Researcher: How does a small protein grip a helical surface where valines and other nonpolar side chains sit beside lysine, threonine and glutamine? That is the problem posed by this site on thioredoxin from Exiguobacterium, and the binder is a 92-residue minibinder.

Target sequence: MITDGFLYIYAPMCGTCAVAEKMLTVVEAVDPKIKIEKRDANYIPKELEAYQVMSVPALLKLENGEVQDRLYAFQNVQHVLSFVK

Starting binder sequence: SNVSDKEFKRRARRLIRAVKRVKRGANKEQARRLDEIIKRIKELLREFKGGQISQRQFTLNLFNIVLGIFAGSTDMALFRRIVELIAAHLVN

Computed backbone of the complex, before any changes:
């Protein structure tokens, strides 16, 4: 698991996760320097507990292994761009 | 972006051609989406030429349009390919 950067957590068969992933695809294309690690929640139960992830989709900002900020409401591309800056 | 409006229009026209090239290999469902994308780029280009929107508004509006066209689609490969073409031509 990464200790610094952005972590996107999703689940399969999640409609809001599908929408969020499309927004992240746009963000990555707009700024290729942004790297987003993507993980299926079903395979990271210890990290979900440690990071206190409330729901999916979730985008976490990590610094030195600690969660610094969280995004659960993926309103639009501009909102996600603002979070990852 | 730091380009003139004349250069931006050239890039938008090149983007239309790039999407048409993608359409050559597309199945029927993909082709319908690509046709709608081309139509919407042409509409945005008319608004841009008329001074109704900026280069930034053009680009952001196009991303939002493509998100809408792919709403409910599971074709992430085509979606990513189109988004990357838009970024390459209009964002750098």
């Amino acid at each position: 698991m990464i200790t610094d950067g952005f972590l996107y957590i999703y689940a399969p068969m999640c409609g809001t996760c599908a929408v969020a992933e499309k927004m992240l695809t746009v963000v990555e294309a707009v700024d290729p320097k942004i790297k987003i690690e993507k993980r299926d929640a079903n395979y990271i139960p210890k990290e979900l507990e440690a990071y206190q992830v409330m729901s999916v989709p979730a985008l976490l900002k990590l610094e030195n292994g600690e969660v610094q900020d969280r995004l659960y409401a993926f309103q639009n591309v501009q909102h996600v761009l603002s979070f990852v800056k | 972006s730091n380009v003139s409006d004349k250069e931006f229009k050239r890039r938008a026209r090149r983007l239309i051609r790039a999407v048409k090239r993608v359409k050559r290999g597309a199945n029927k469902e993909q082709a319908r989406r690509l046709d709608e994308i081309i139509k919407r780029i042409k509409e945005l280009l008319r608004e841009f030429k008329g001074g109704q929107i900026s280069q930034r508004q053009f680009t952001l509006n196009l991303f939002n349009i493509v998100l809408g066209i792919f709403a409910g689609s599971t074709d992430m490969a085509l979606f990513r390919r189109i988004v990357e073409l838009i970024a390459a031509h209009l964002v750098n």

Modeller: Covering nonpolar surface is generally favorable, while a polar group taken out of water needs a new partner. Every structure and binding effect we discuss is a model's prediction, with no laboratory measurement behind it.

Researcher: The first candidate is E84N, in binder helix 4. The glutamate has no consistent contact with the target.

Modeller: It is predicted to bind more tightly than the start, and becomes the current lead. N84 only grazes target A29, and binder R80 loses its contact with target T25, so the contacts do not explain the gain.

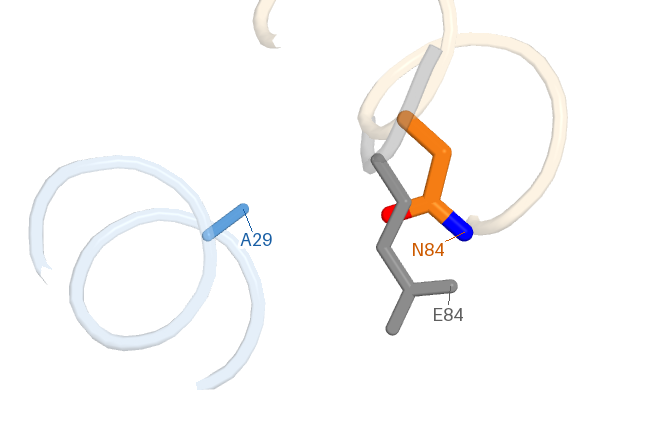
E84N is shown near target A29, with the old side chain gray, the new one orange and the target blue. The close-ups each come from a single predicted structure, whose polar contacts are dashed; some don't hold up in repeat predictions, and the text doesn't count them.

Researcher: What about V83E, next door? The valine rests against target V26.

Modeller: That substitution is predicted to be strongly deleterious, and no reliable bound arrangement emerges. The likely cost is pressing a charged carboxylate against a hydrocarbon side chain that cannot replace the water around it.

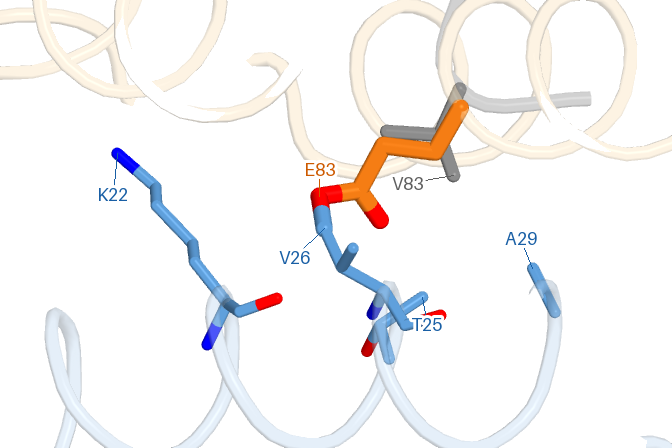
V83E is shown with target K22, T25, V26 and A29.

Researcher: A turn further along helix 4, A87 lies against target A29. What does A87V do?

Modeller: This candidate is predicted to bind more tightly, so the current lead now carries E84N and A87V. The valine keeps target A29 and also reaches V30. Its extra methyl groups probably cover nonpolar surface that alanine is too short to reach.

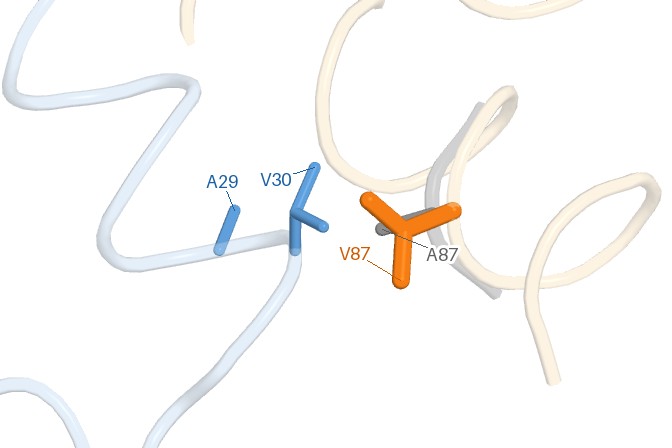
A87V is shown with target A29 and V30.

Researcher: In binder helix 3, L60 just brushes target V77, Q78 and L81. How does L60Y fare?

Modeller: It is predicted to be neutral, and leucine stays. Tyrosine sits more fully against those same residues, and binder F70 gains a backbone hydrogen bond to target K22. Why these additions bring no net benefit is unclear, but more contact does not guarantee a better design.

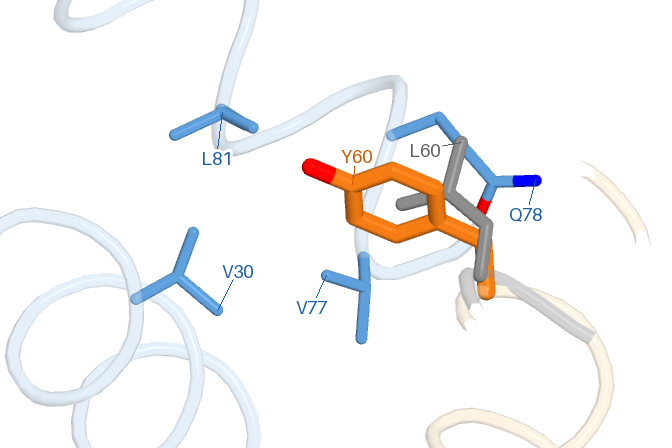
L60Y is shown with target V30, V77, Q78 and L81.

Researcher: Next is N64Y, also in helix 3. In the current lead, the asparagine nestles against target N76 and V77, and hydrogen bonds to Q78 and to the backbone of V77.

Modeller: The candidate is predicted to bind far more weakly. Tyrosine retains the packing and the bond to target Q78, but loses the bond to the V77 backbone. A long aromatic side chain probably cannot place its polar group where the short amide does.

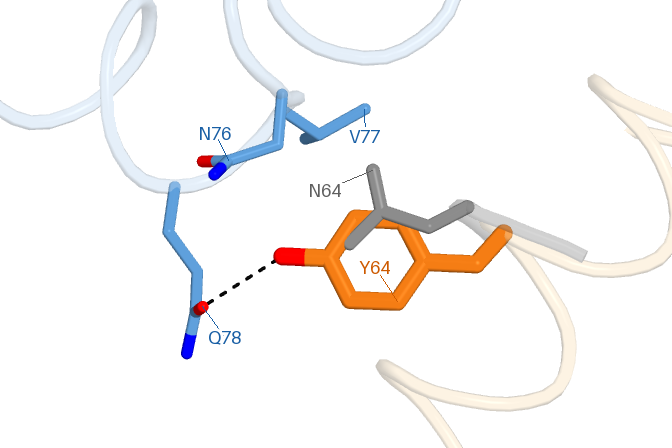
N64Y is shown with target N76, V77 and Q78.

Researcher: And G50A, in binder helix 2, where the glycine makes no lasting contact with the target?

Modeller: Predicted binding is essentially unchanged, and the substitution is not kept. Alanine does not engage the target either, so its methyl group is presumably too remote to matter.

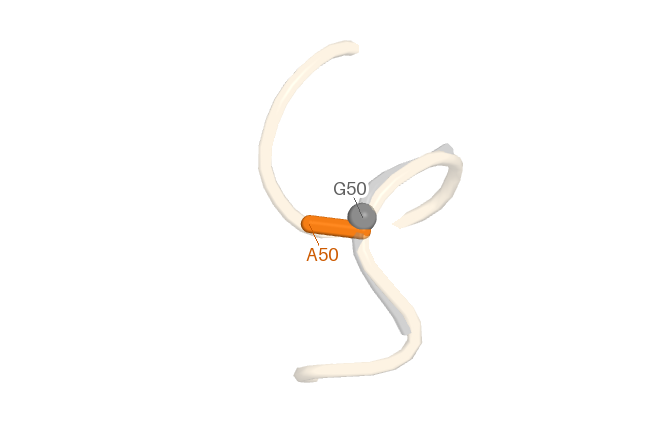
G50A is shown, with no target residue near enough to draw.

Researcher: Back in helix 3, the ring of F63 lies on target V26 and V30. What happens with F63S?

Modeller: The effect is predicted to be strongly deleterious. Serine only skims target V26 and V77 and no longer reaches V30, although binder L60 now settles against target Q78. Removing the ring likely leaves the valines poorly covered.

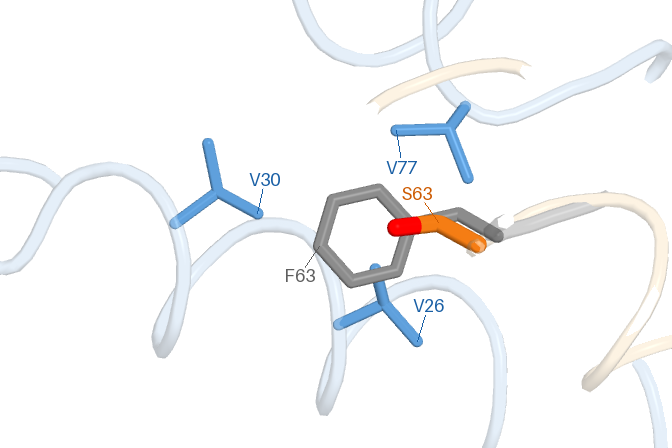
F63S is shown with target V26, V30 and V77.

Researcher: R80K exchanges one positive side chain for another in helix 4. In the current lead, the arginine is again touching target T25.

Modeller: That is predicted to be neutral, so arginine remains. Lysine leans on target T25 too, which suggests that either long, flexible side chain can supply this contact.

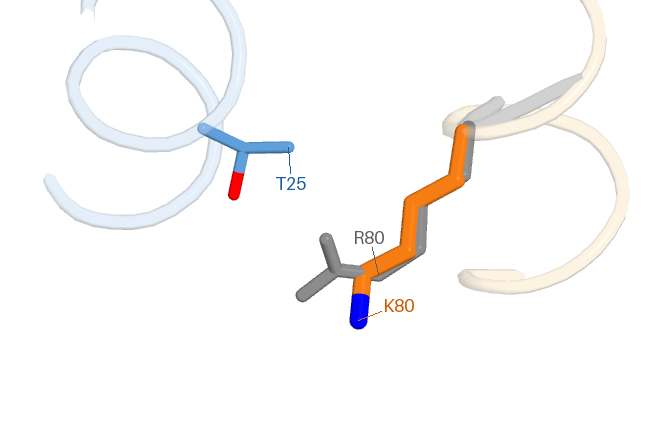
R80K is shown with target T25.

Researcher: How about N64K? It replaces the asparagine that sits against target N76 and V77 and bonds to Q78 and the V77 backbone.

Modeller: This one is predicted to bind more weakly than the current lead. Lysine holds no stable contact with the target, and binder L67 loses touch with target V26. Its long, mobile chain seems unable to reproduce asparagine's close hydrogen bonding.

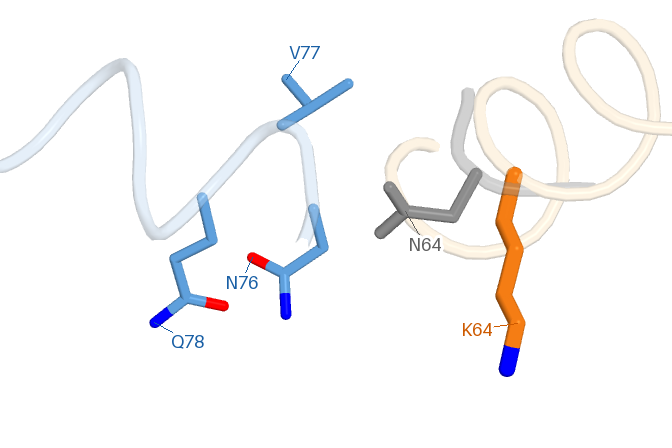
N64K is shown with target N76, V77 and Q78.

Researcher: N64I puts a nonpolar side chain in place of that same asparagine, with its contacts to target N76, V77 and Q78. What follows?

Modeller: It is predicted to bind much more weakly. Isoleucine makes only glancing contact with target V77 and Q78, and binder V87 comes away from target V30. This side chain cannot form hydrogen bonds, and its hydrocarbon surface appears to be no substitute for them.

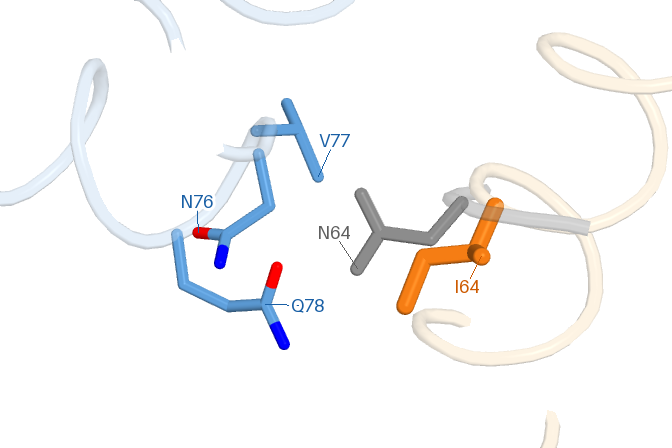
N64I is shown with target N76, V77 and Q78.

Researcher: In binder helix 4, F79 rests on target K22 and T25. What is the prediction for F79H?

Modeller: The substitution is predicted to be highly deleterious, even though histidine still meets both residues. Elsewhere, binder L60 gains target Q78 and binder F63 gains target V77, while binder L67 loses target V26. A smaller, more polar ring may be a poorer cover for the hydrocarbon parts of lysine and threonine, and the shifted contacts could also contribute.

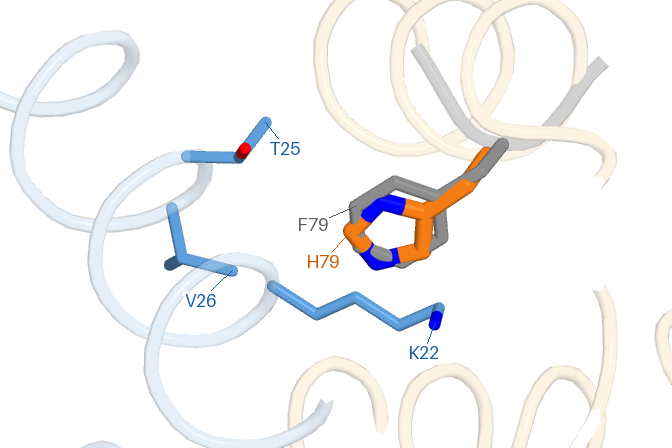
F79H is shown with target K22, T25 and V26.

Researcher: D35K reverses a charge in binder helix 2. The aspartate has no persistent partner on the target.

Modeller: The reversal is predicted to be neutral and is not carried forward. Lysine finds no partner there either, so the sign of this charge seems to matter little to the interface.

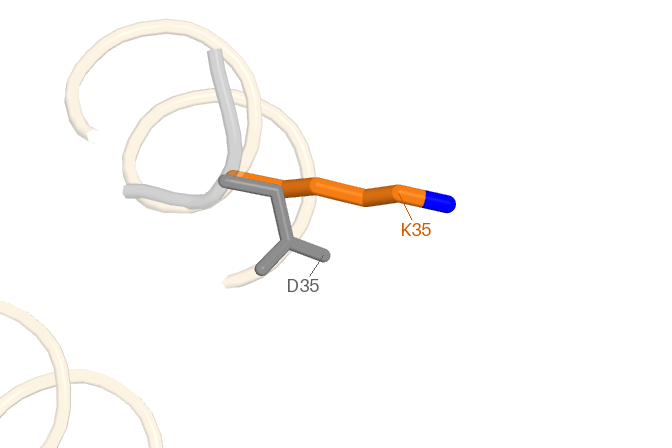
D35K is shown, with no target residue close enough to include.

Researcher: L67, in helix 3, fits against target K22, M23 and V26. What about L67Y?

Modeller: That is predicted to be severely deleterious, and the binder can no longer be placed on the target with confidence. There are no dependable new contacts to interpret, but a rigid ring tipped with a hydroxyl may be too large for the space leucine occupies.

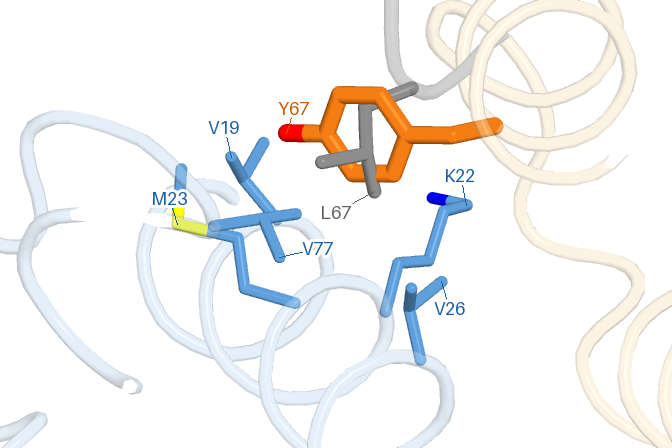
L67Y is shown with target V19, K22, M23, V26 and V77.

Researcher: F63Y adds a hydroxyl to the binder ring that covers target V26 and V30. How does it compare?

Modeller: It is predicted to bind far more weakly. Tyrosine keeps both valines and adds target V77, while binder L60 picks up target Q78 and binder L67 loses target V26. The hydroxyl may be costly to bury among valines, or it may push neighboring side chains out of position.

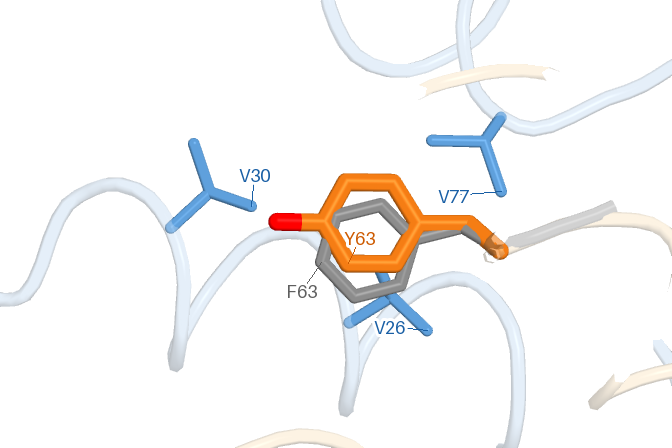
F63Y is shown with target V26, V30 and V77.

Researcher: Then consider F79D, replacing the helix 4 phenylalanine that lies across target K22 and T25.

Modeller: This is predicted to be strongly deleterious, with no trustworthy model of the complex. One might expect aspartate to pair with the lysine. Taken with the histidine result, though, the outcome suggests that this position depends on a broad nonpolar face against the lysine's carbon chain.

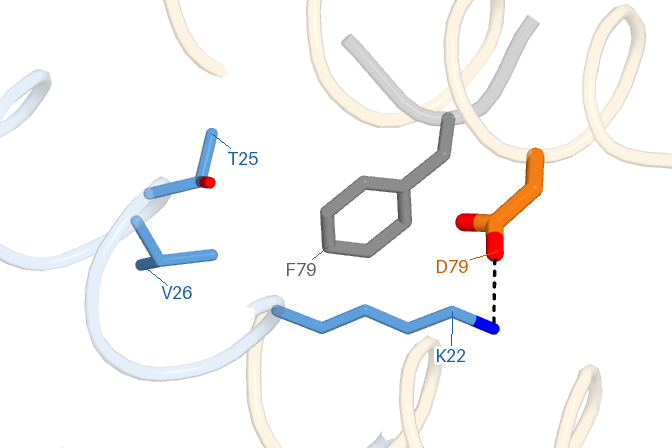
F79D is shown with target K22, T25 and V26.

Researcher: What does L67F do to the leucine's fit against target K22, M23 and V26?

Modeller: The candidate is predicted to bind much more weakly. Phenylalanine keeps target K22 and M23 and reaches V19, but gives up V26. Since it fares badly without tyrosine's hydroxyl, the size and shape of the ring are the likely problem in both cases.

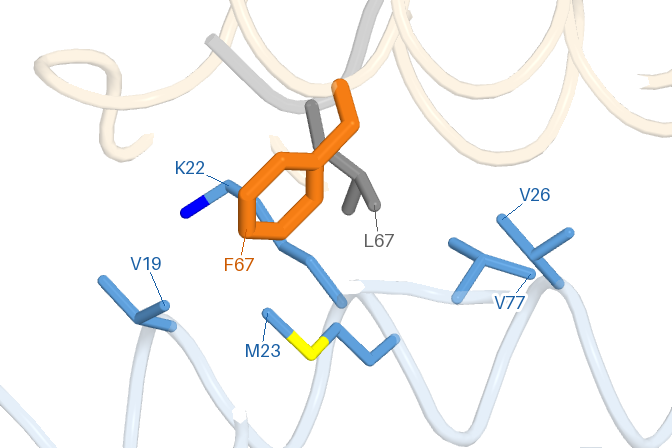
L67F is shown with target V19, K22, M23, V26 and V77.

Researcher: And L67I, replacing the same leucine against target K22, M23 and V26?

Modeller: It is predicted to be beneficial, and joins E84N and A87V in the current lead. Isoleucine touches the same residues, so the contacts alone do not account for the improvement. It has leucine's volume but branches nearer the backbone, which may give a snugger fit without aromatic bulk.

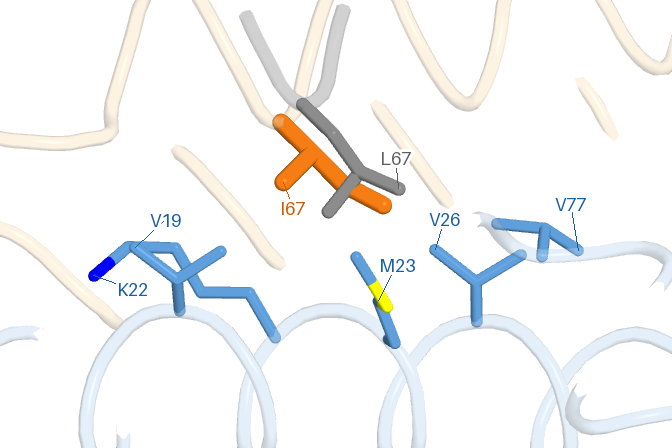
L67I is shown with target V19, K22, M23, V26 and V77.

Researcher: N64D turns the helix 3 amide into a carboxylate. The asparagine still touches target N76 and V77, with hydrogen bonds to Q78 and the V77 backbone.

Modeller: The change is predicted to be neutral, and asparagine is retained. Aspartate preserves the packing and the bond to the target V77 backbone, but drops the bond to Q78. Tyrosine, lysine and isoleucine all lose that backbone bond and all fare worse, which suggests that it matters more than the bond to Q78.

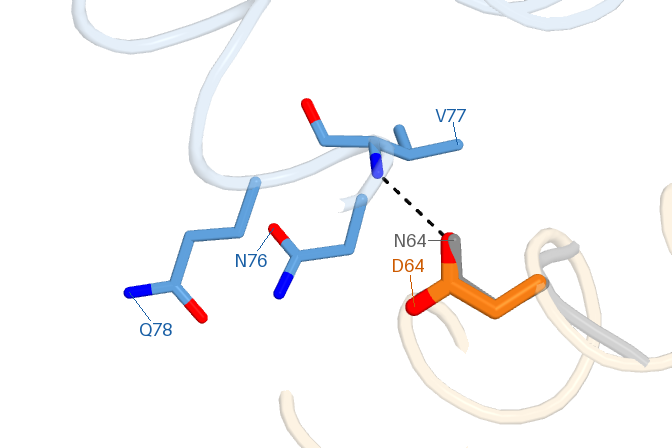
N64D is shown with target N76, V77 and Q78.

Researcher: Which candidate ranks highest overall?

Modeller: The one combining E84N, A87V and L67I. It is predicted to bind far more tightly than the starting design, and its interface is modelled with confidence.

Its sequence is: SNVSDKEFKRRARRLIRAVKRVKRGANKEQARRLDEIIKRIKELLREFKGGQISQRQFTLNLFNIVIGIFAGSTDMALFRRIVNLIVAHLVN

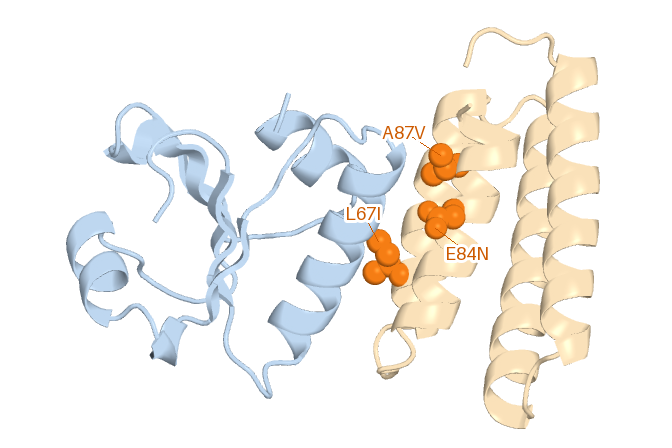
The whole final complex is shown with the target pale blue, the binder pale orange and the side chains that differ from the start as orange spheres.

Researcher: What, then, does this target want from a binder?

Modeller: The predictions favor closely fitted nonpolar side chains from binder helices 3 and 4, laid along the target helix that carries K22 through V30. That means phenylalanine at binder position 63 over target V26 and V30, and another at 79 over target K22 and T25. Branched aliphatic residues fill out the surface: isoleucine at 67 against target K22, M23 and V26, valine at 83 against V26, and valine at 87 against A29 and V30.

Beside that patch, they favor a short polar residue at binder position 64, asparagine or aspartate, that can hydrogen bond to the target V77 backbone. Binder F70 and M76 also lie against target K22, and binder F70 and S73 make backbone hydrogen bonds to it, though no candidate tests those positions. Asparagine is preferred to glutamate at binder position 84 for reasons that remain unclear, while the substitutions at 35, 50, 60 and 80 make little difference.

On the binder, the predictions argue against a negative charge at 79 or 83, polar replacements for the rings at 63 and 79, aromatic bulk at 67, and long or purely nonpolar side chains at 64.